Scientist: A phenylalanine at the very end of the chain marks our site on TusC, a sulfurtransferase complex subunit from Buchnera aphidicola.

The target sequence is: MKNIAIIFSNSPYGNIISQDGLDITISLTTIVNKIEIFFIGDGVFQCLKYKNPSYIRSLDYTKKFKILKILGVKKFYCDKFSLKSRGLLHISNFLFSINILNIKNFIKKISKFDHILNF

The starting design, a 63-residue minibinder, is: MERIDVKSENFTVSLVEDKKGRFLPLYGRTNDGEPLSDRDPGMRVRVSKKLYRQLKPILLDAQ

Computed backbone of the complex, before any changes:
Amino acid sequence: MKNIAIIFSNSPYGNIISQDGLDITISLTTIVNKIEIFFIGDGVFQCLKYKNPSYIRSLDYTKKFKILKILGVKKFYCDKFSLKSRGLLHISNFLFSINILNIKNFIKKISKFDHILNF
Amino acid sequence: MERIDVKSENFTVSLVEDKKGRFLPLYGRTNDGEPLSDRDPGMRVRVSKKLYRQLKPILLDAQ
Repeated sequence: MKNIAIIFSNSPYGNIISQDGLDITISLTTIVNKIEIFFIGDGVFQCLKYKNPSYIRSLDYTKKFKILKILGVKKFYCDKFSLKSRGLLHISNFLFSINILNIKNFIKKISKFDHILNF
Repeated sequence: MERIDVKSENFTVSLVEDKKGRFLPLYGRTNDGEPLSDRDPGMRVRVSKKLYRQLKPILLDAQ
């Protein structure tokens, strides 16, 4: 019973919570069966490539998400409304393949996990 | 005062509570040499009391 949903809801800029969340998530991948990643609210900015103002931060995020993929984390989800309300729904510059879900299906998917962590 | 260690093939994940606080120390690197954190070697992630309570059952379940 070691399936974990990781929710990123905080902005990556000016916010150490998101970096700590990534570091904790990387550590957890080595001891649990499954981790899936969920982006909502301002957390959706974490899954973007470097067209935003802080490509130094974007390079750091790219490296950490690459590590997650190497460690077997392959499922990334994003809340549709959070993207739409930020003008991001039709962009093509995500760091990875992402599954865009409406909020009903987003919550339903999260509810199937044994543990839920929010960053 | 409390330490929970879970070892895998290439990494150790620990959860620690002592007089200085609650921490998740990081050890080692990925198989391709990427560090798990861009902080100094031997650094640790400070976790809140709430997060510690959430992480503890996860680590115990993984032992």

What kind of evidence do we have?

Colleague: All structures and binding outcomes here are computational estimates, and none has been measured. Each trial is compared with the baseline, the best design so far.

Scientist: What does L24F do, in the binder's third strand?

Colleague: It scores far above the start and becomes the baseline. The starting design has no reliably predicted position on the target, whereas the new Phe24 rests against target Ile24 and Ser27. A broad aromatic ring probably covers that stretch of helix better than leucine does.

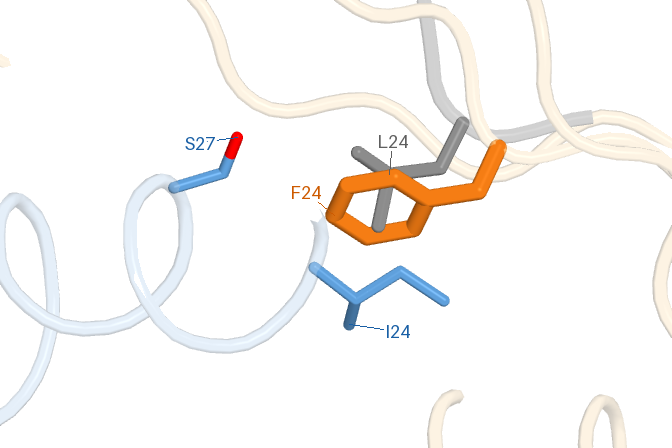
L24F beside target Ile24 and Ser27, with the old side chain gray, the new one orange and target residues blue. Each close-up shows one of several predicted models, with close polar atoms joined by dashes; only those that persist from model to model count as bonds in the text.

Scientist: How about V6M in the first strand, together with L36T in a loop?

Colleague: That pair falls far below the baseline. Binder Val6 normally touches target Ile31, and binder Leu36 touches target Ile26, but the variant has no dependable docking arrangement. Methionine may be too long, or threonine too small and polar; this trial cannot separate the two.

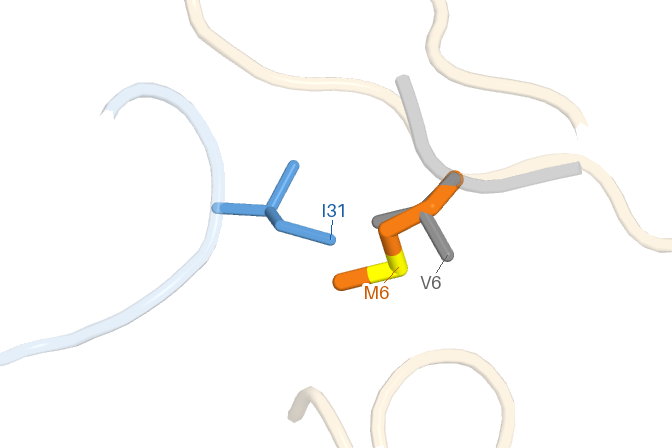
V6M with target Ile31.

Scientist: And the loop substitution D38N?

Colleague: It scores below the baseline. Binder Asp38 lies near target Asp60, so removing a negative charge might be expected to relieve repulsion. Yet Asn38 makes no lasting contact with the target, and the contacts don't explain the drop.

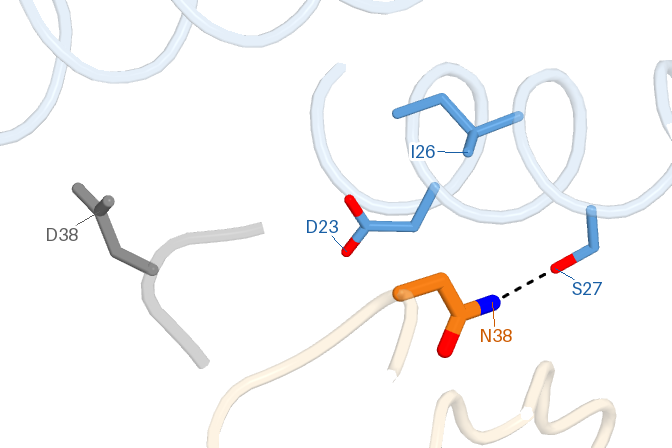
D38N with target Asp23, Ile26 and Ser27, the old binder overlaid on the new pose.

Scientist: What happens next door, with S37D?

Colleague: The result is below the baseline. Binder Ser37 grazes target Asp23, and aspartate loses even that. An added negative charge may be unwelcome beside this acidic part of the target.

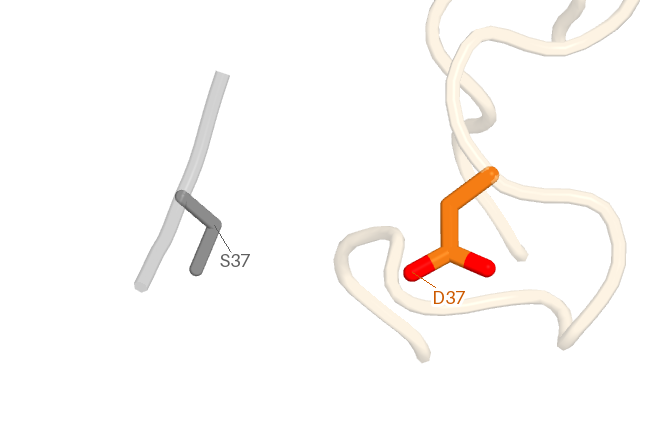
S37D, with the old binder overlaid on the new pose.

Scientist: Staying in that loop, how does R39K fare?

Colleague: It lands below the baseline. Binder Arg39 forms salt bridges with target Asp20 and Asp23, and lysine holds neither. Both side chains are positive, so arginine's flat, branched tip, which can donate hydrogen bonds in several directions, probably matters beyond its charge.

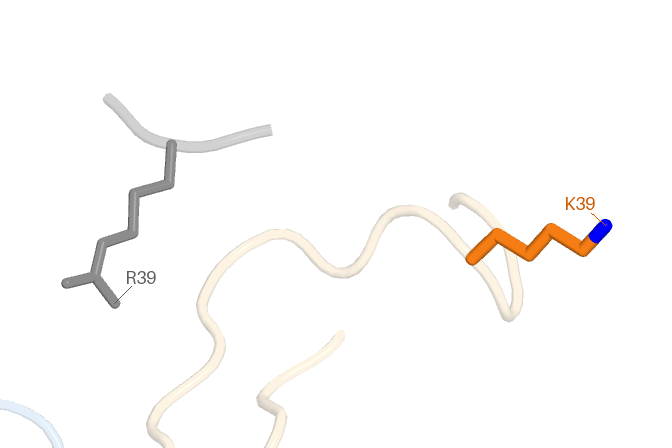
R39K, with the old binder superimposed on the new pose.

Scientist: What about L26M, in the third strand?

Colleague: Methionine scores below leucine. The side chain's contact moves from target Asp23 to target Ser27. It remains at the interface, but a flexible, unbranched chain may fit less snugly there.

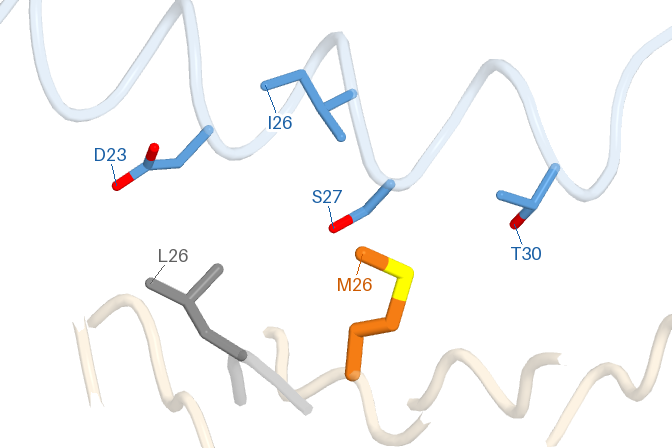
L26M among target Asp23, Ile26, Ser27 and Thr30.

Scientist: Near the end of the binder's helix, what does A62W give?

Colleague: A design far below the baseline. Binder Ala62 sits against target Ile31, and with tryptophan the binder can no longer be placed with confidence. A space suited to a methyl group likely cannot take a double ring.

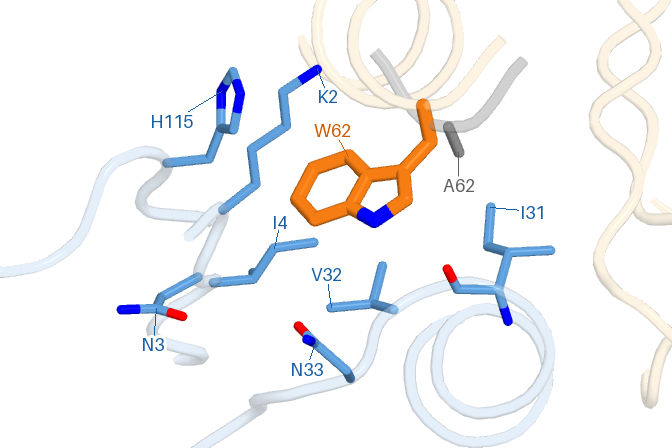
A62W with nearby target residues, including Lys2, Ile4, Ile31 and His115.

Scientist: Back in the loop, how does R39M compare?

Colleague: It comes in below the baseline. Methionine is long but uncharged, and the salt bridges to target Asp20 and Asp23 disappear with nothing in their place. Taken with lysine, this suggests that neither length nor charge alone replaces arginine.

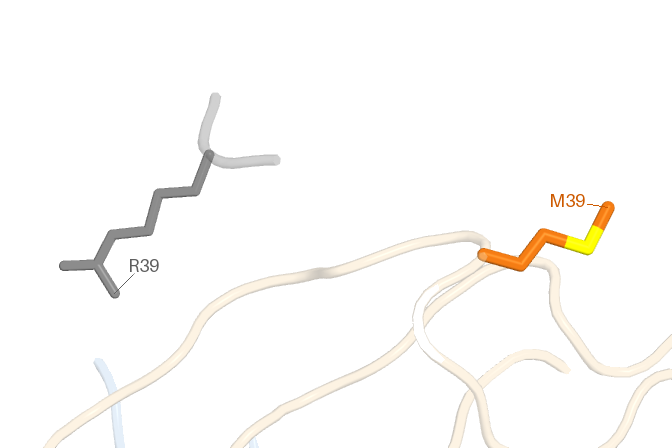
R39M, with the old binder laid over the new pose.

Scientist: What is the effect of I58Y, in the helix?

Colleague: It puts the design far below the baseline. Binder Ile58 nestles against Ile4, His115 and Leu117 on the target's strands, while the tyrosine variant has no convincing placement. Its larger ring and polar hydroxyl probably disrupt a close, largely hydrophobic fit.

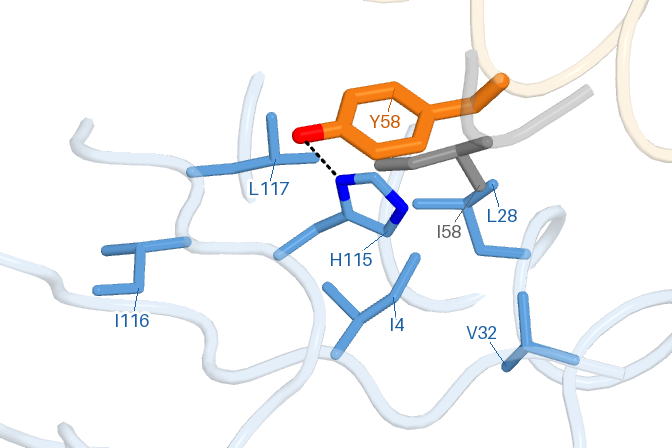
I58Y with surrounding target residues, including Ile4, Leu28, His115 and Leu117.

Scientist: And D61H, a turn farther along?

Colleague: That scores below the baseline. Binder Asp61 leans on target Lys2 and forms a hydrogen bond with target His115; histidine only brushes them. A carboxylate seems the better partner, since it accepts hydrogen bonds and complements the nearby lysine's charge.

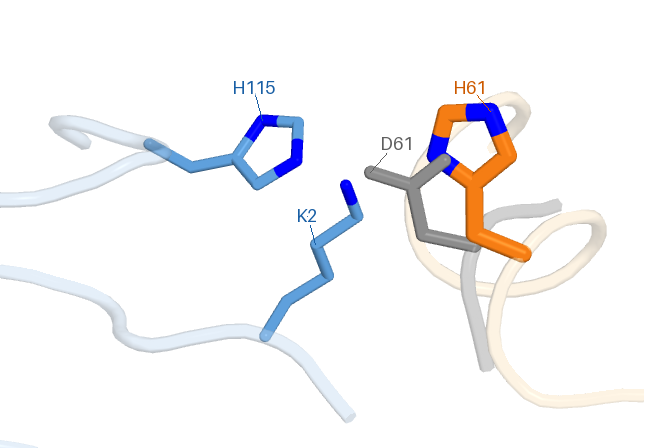
D61H beside target Lys2 and His115.

Scientist: In the second strand, how does V13Y turn out?

Colleague: Far below the baseline. Binder Val13 meets target Ser27 and Ile31, but tyrosine leaves the binding arrangement uncertain. As at binder positions 58 and 62, a bulky ring may crowd surfaces that already meet.

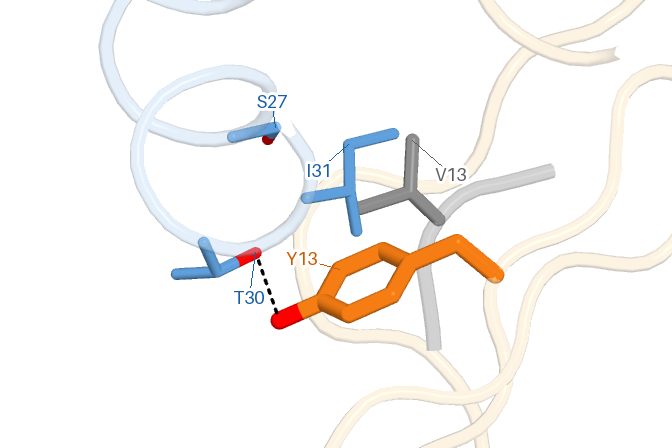
V13Y with target Ser27, Thr30 and Ile31.

Scientist: What does A62G do in the helix?

Colleague: Glycine scores below alanine. The contact with target Ile31 goes, although binder Asp61 gains a backbone hydrogen bond to target Lys2. Glycine also tends to loosen helices. With tryptophan failing too, this position appears to suit a small side chain.

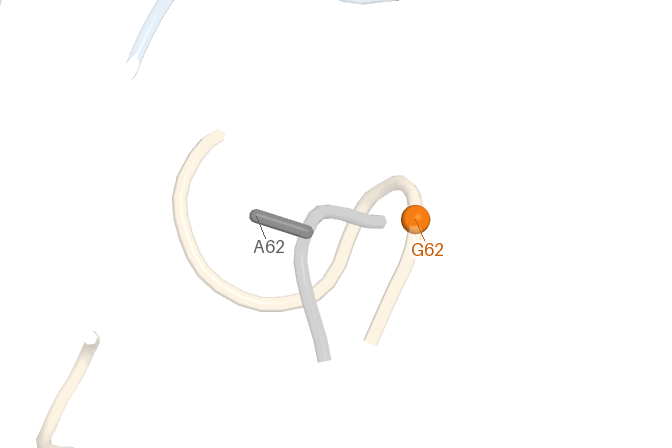
A62G, with the old binder overlaid on the new pose.

Scientist: Where does L26Y, in the third strand, end up?

Colleague: It ends up below the baseline. Tyrosine lies against target Asp23 just as leucine does, so the contacts offer no clear reason for the difference.

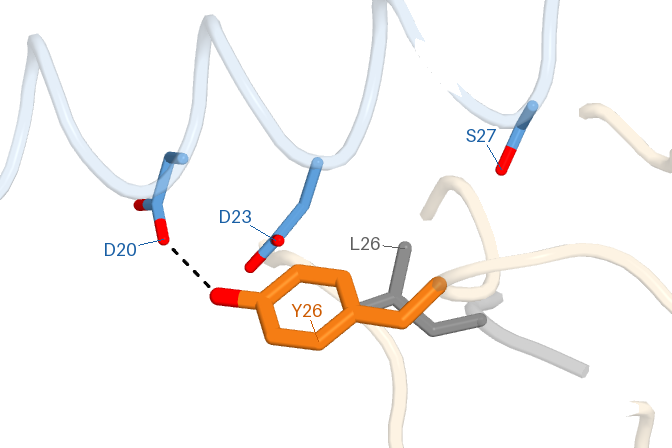
L26Y near target Asp20, Asp23 and Ser27.

Scientist: How about S14A, in the second strand?

Colleague: This variant scores below the baseline. Neither serine nor alanine consistently touches the target, but elsewhere the hydrogen bond between binder Asp61 and target His115 is lost. The substitution may act indirectly, by shifting how the binder sits.

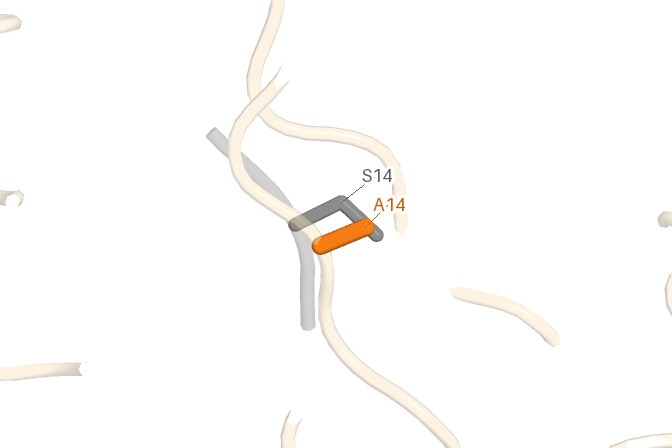
S14A, with no target residue near enough to draw.

Scientist: What comes of F24Y, in the third strand?

Colleague: Tyrosine falls below phenylalanine. The ring loses its contacts with target Ile24 and Ser27, though binder Leu26 now reaches that isoleucine. The only chemical addition is a hydroxyl, which may be costly to bury without a hydrogen-bonding partner.

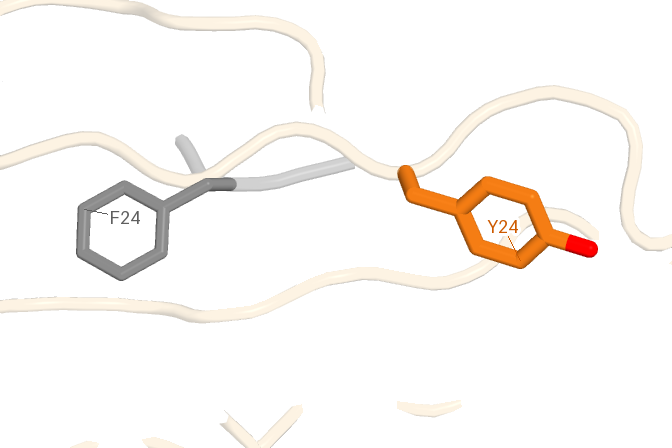
F24Y, with the old binder superimposed on the new pose.

Scientist: And L26N in that strand, combined with Q54L in the helix?

Colleague: Together they score below the baseline. Asn26 gives up leucine's contact with target Asp23, while binder position 54 touches target Leu117 either way. The lost contact is a plausible cause, but neither substitution is tried alone.

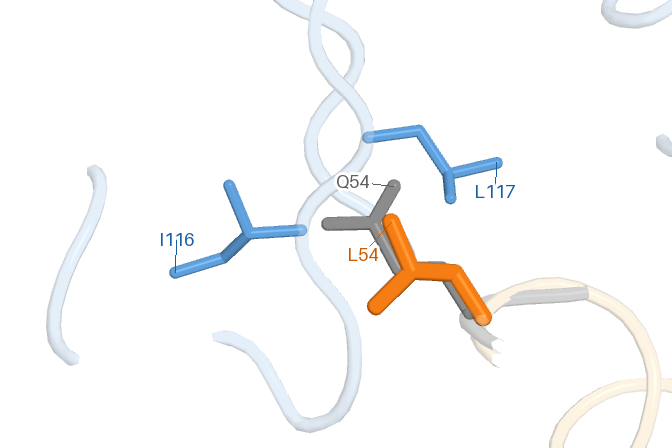
Q54L beside target Ile116 and Leu117.

Scientist: What about S37E in the loop with L55M in the helix?

Colleague: They score about level with the baseline, which stays as it is. Glu37 loses serine's faint touch on target Asp23. Met55 keeps leucine's contact with target Leu117 and adds target Ile24. Meanwhile, binder Val13 parts from target Ser27, and binder Gln54 from target Leu117. The gains and losses may cancel.

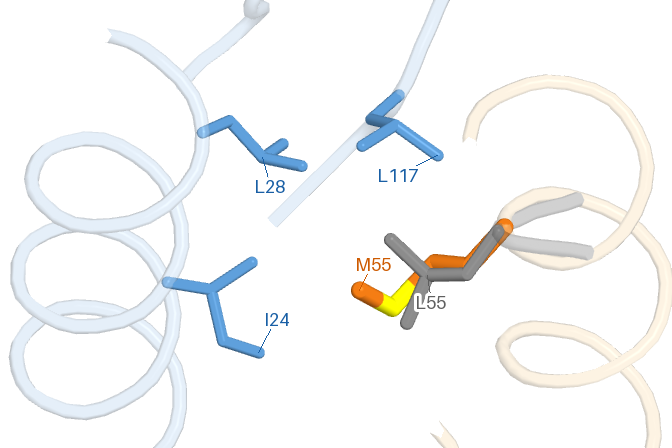
L55M with target Ile24, Leu28 and Leu117.

Scientist: How do Y27L in the third strand and Q54S in the helix fare together?

Colleague: They score above the baseline, and both are carried forward with L24F. Binder Tyr27 has no stable target contact, whereas Leu27 reaches target Ser27. Ser54 only skims target Leu117, which the longer glutamine rests against. The new strand contact may outweigh that loss, but neither substitution can be credited alone.

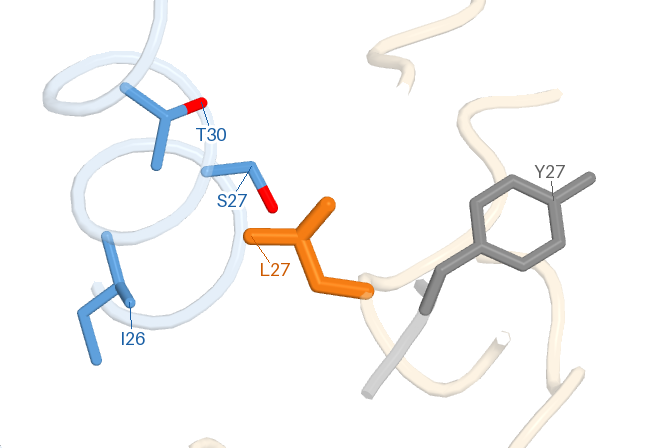
Y27L near target Ile26, Ser27 and Thr30.

Scientist: On that baseline, what does P25F do in the third strand?

Colleague: It lifts the design above the baseline and is kept. Neither proline nor phenylalanine holds a target contact, but the surrounding interface rearranges. Binder Leu26 moves from target Asp23 to Ser27, while binder Val13 and Leu27 leave that serine. In the binder's fourth strand, Met43 gains target Asp23 and Val45 gains target Ile24. Proline restricts the backbone and lacks an amide hydrogen for strand pairing, so replacing it may let the sheet settle differently.

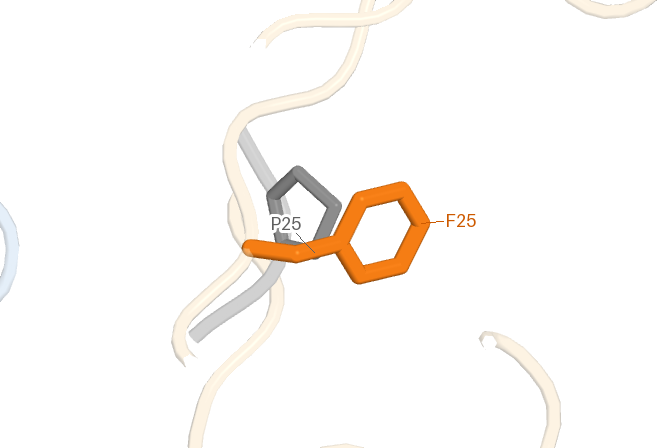
P25F, with no target residue near enough to draw.

Scientist: Which design is best overall?

Colleague: The one carrying L24F, P25F, Y27L and Q54S. It scores far above the start, and its interface is predicted with confidence.

Its sequence is: MERIDVKSENFTVSLVEDKKGRFFFLLGRTNDGEPLSDRDPGMRVRVSKKLYRSLKPILLDAQ

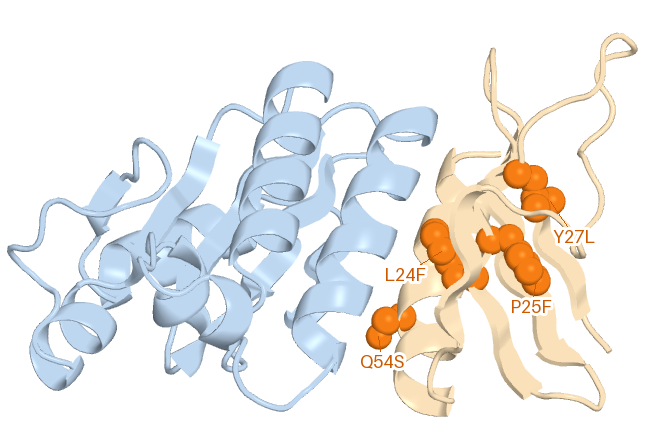
The final complex, with the target pale blue, the binder pale orange and side chains that differ from the start as orange spheres.

Scientist: So what does this target want from a binder?

Colleague: The predictions favor a closely fitted, mostly hydrophobic face spanning the target's helix and adjacent strands. On the helix, binder Phe24 covers target Ile24, Ser27 and Leu28, and is preferred to leucine or tyrosine. Binder Val6, Val13, Leu59 and Ala62 surround target Ile31, with binder Ser8 and Phe11 on target Thr30. Leucine is the best residue tried at binder position 26, and binder Met43 and Val45 extend the face toward target Asp23 and Asp20.

Against the strands, aliphatic side chains from the binder's helix do most of the packing: Leu51 on target Phe119, Leu55 on target Leu117, and Ile58 among target Ile4, His115 and Leu117. Binder Asp61 adds a hydrogen bond to that histidine. Without directly touching the target, phenylalanine is favored over proline at binder position 25, and binder Leu27 and Ser54 are supported only as a pair.

The predictions disfavor large aromatics at binder positions 13, 58 and 62, glycine at 62, and aspartate at 37. They also prefer arginine at 39 to lysine or methionine, although its salt bridges belong to an earlier baseline and are not among the final contacts. Even conservative substitutions deserve caution, since one added hydroxyl at binder position 24 is enough to weaken predicted binding.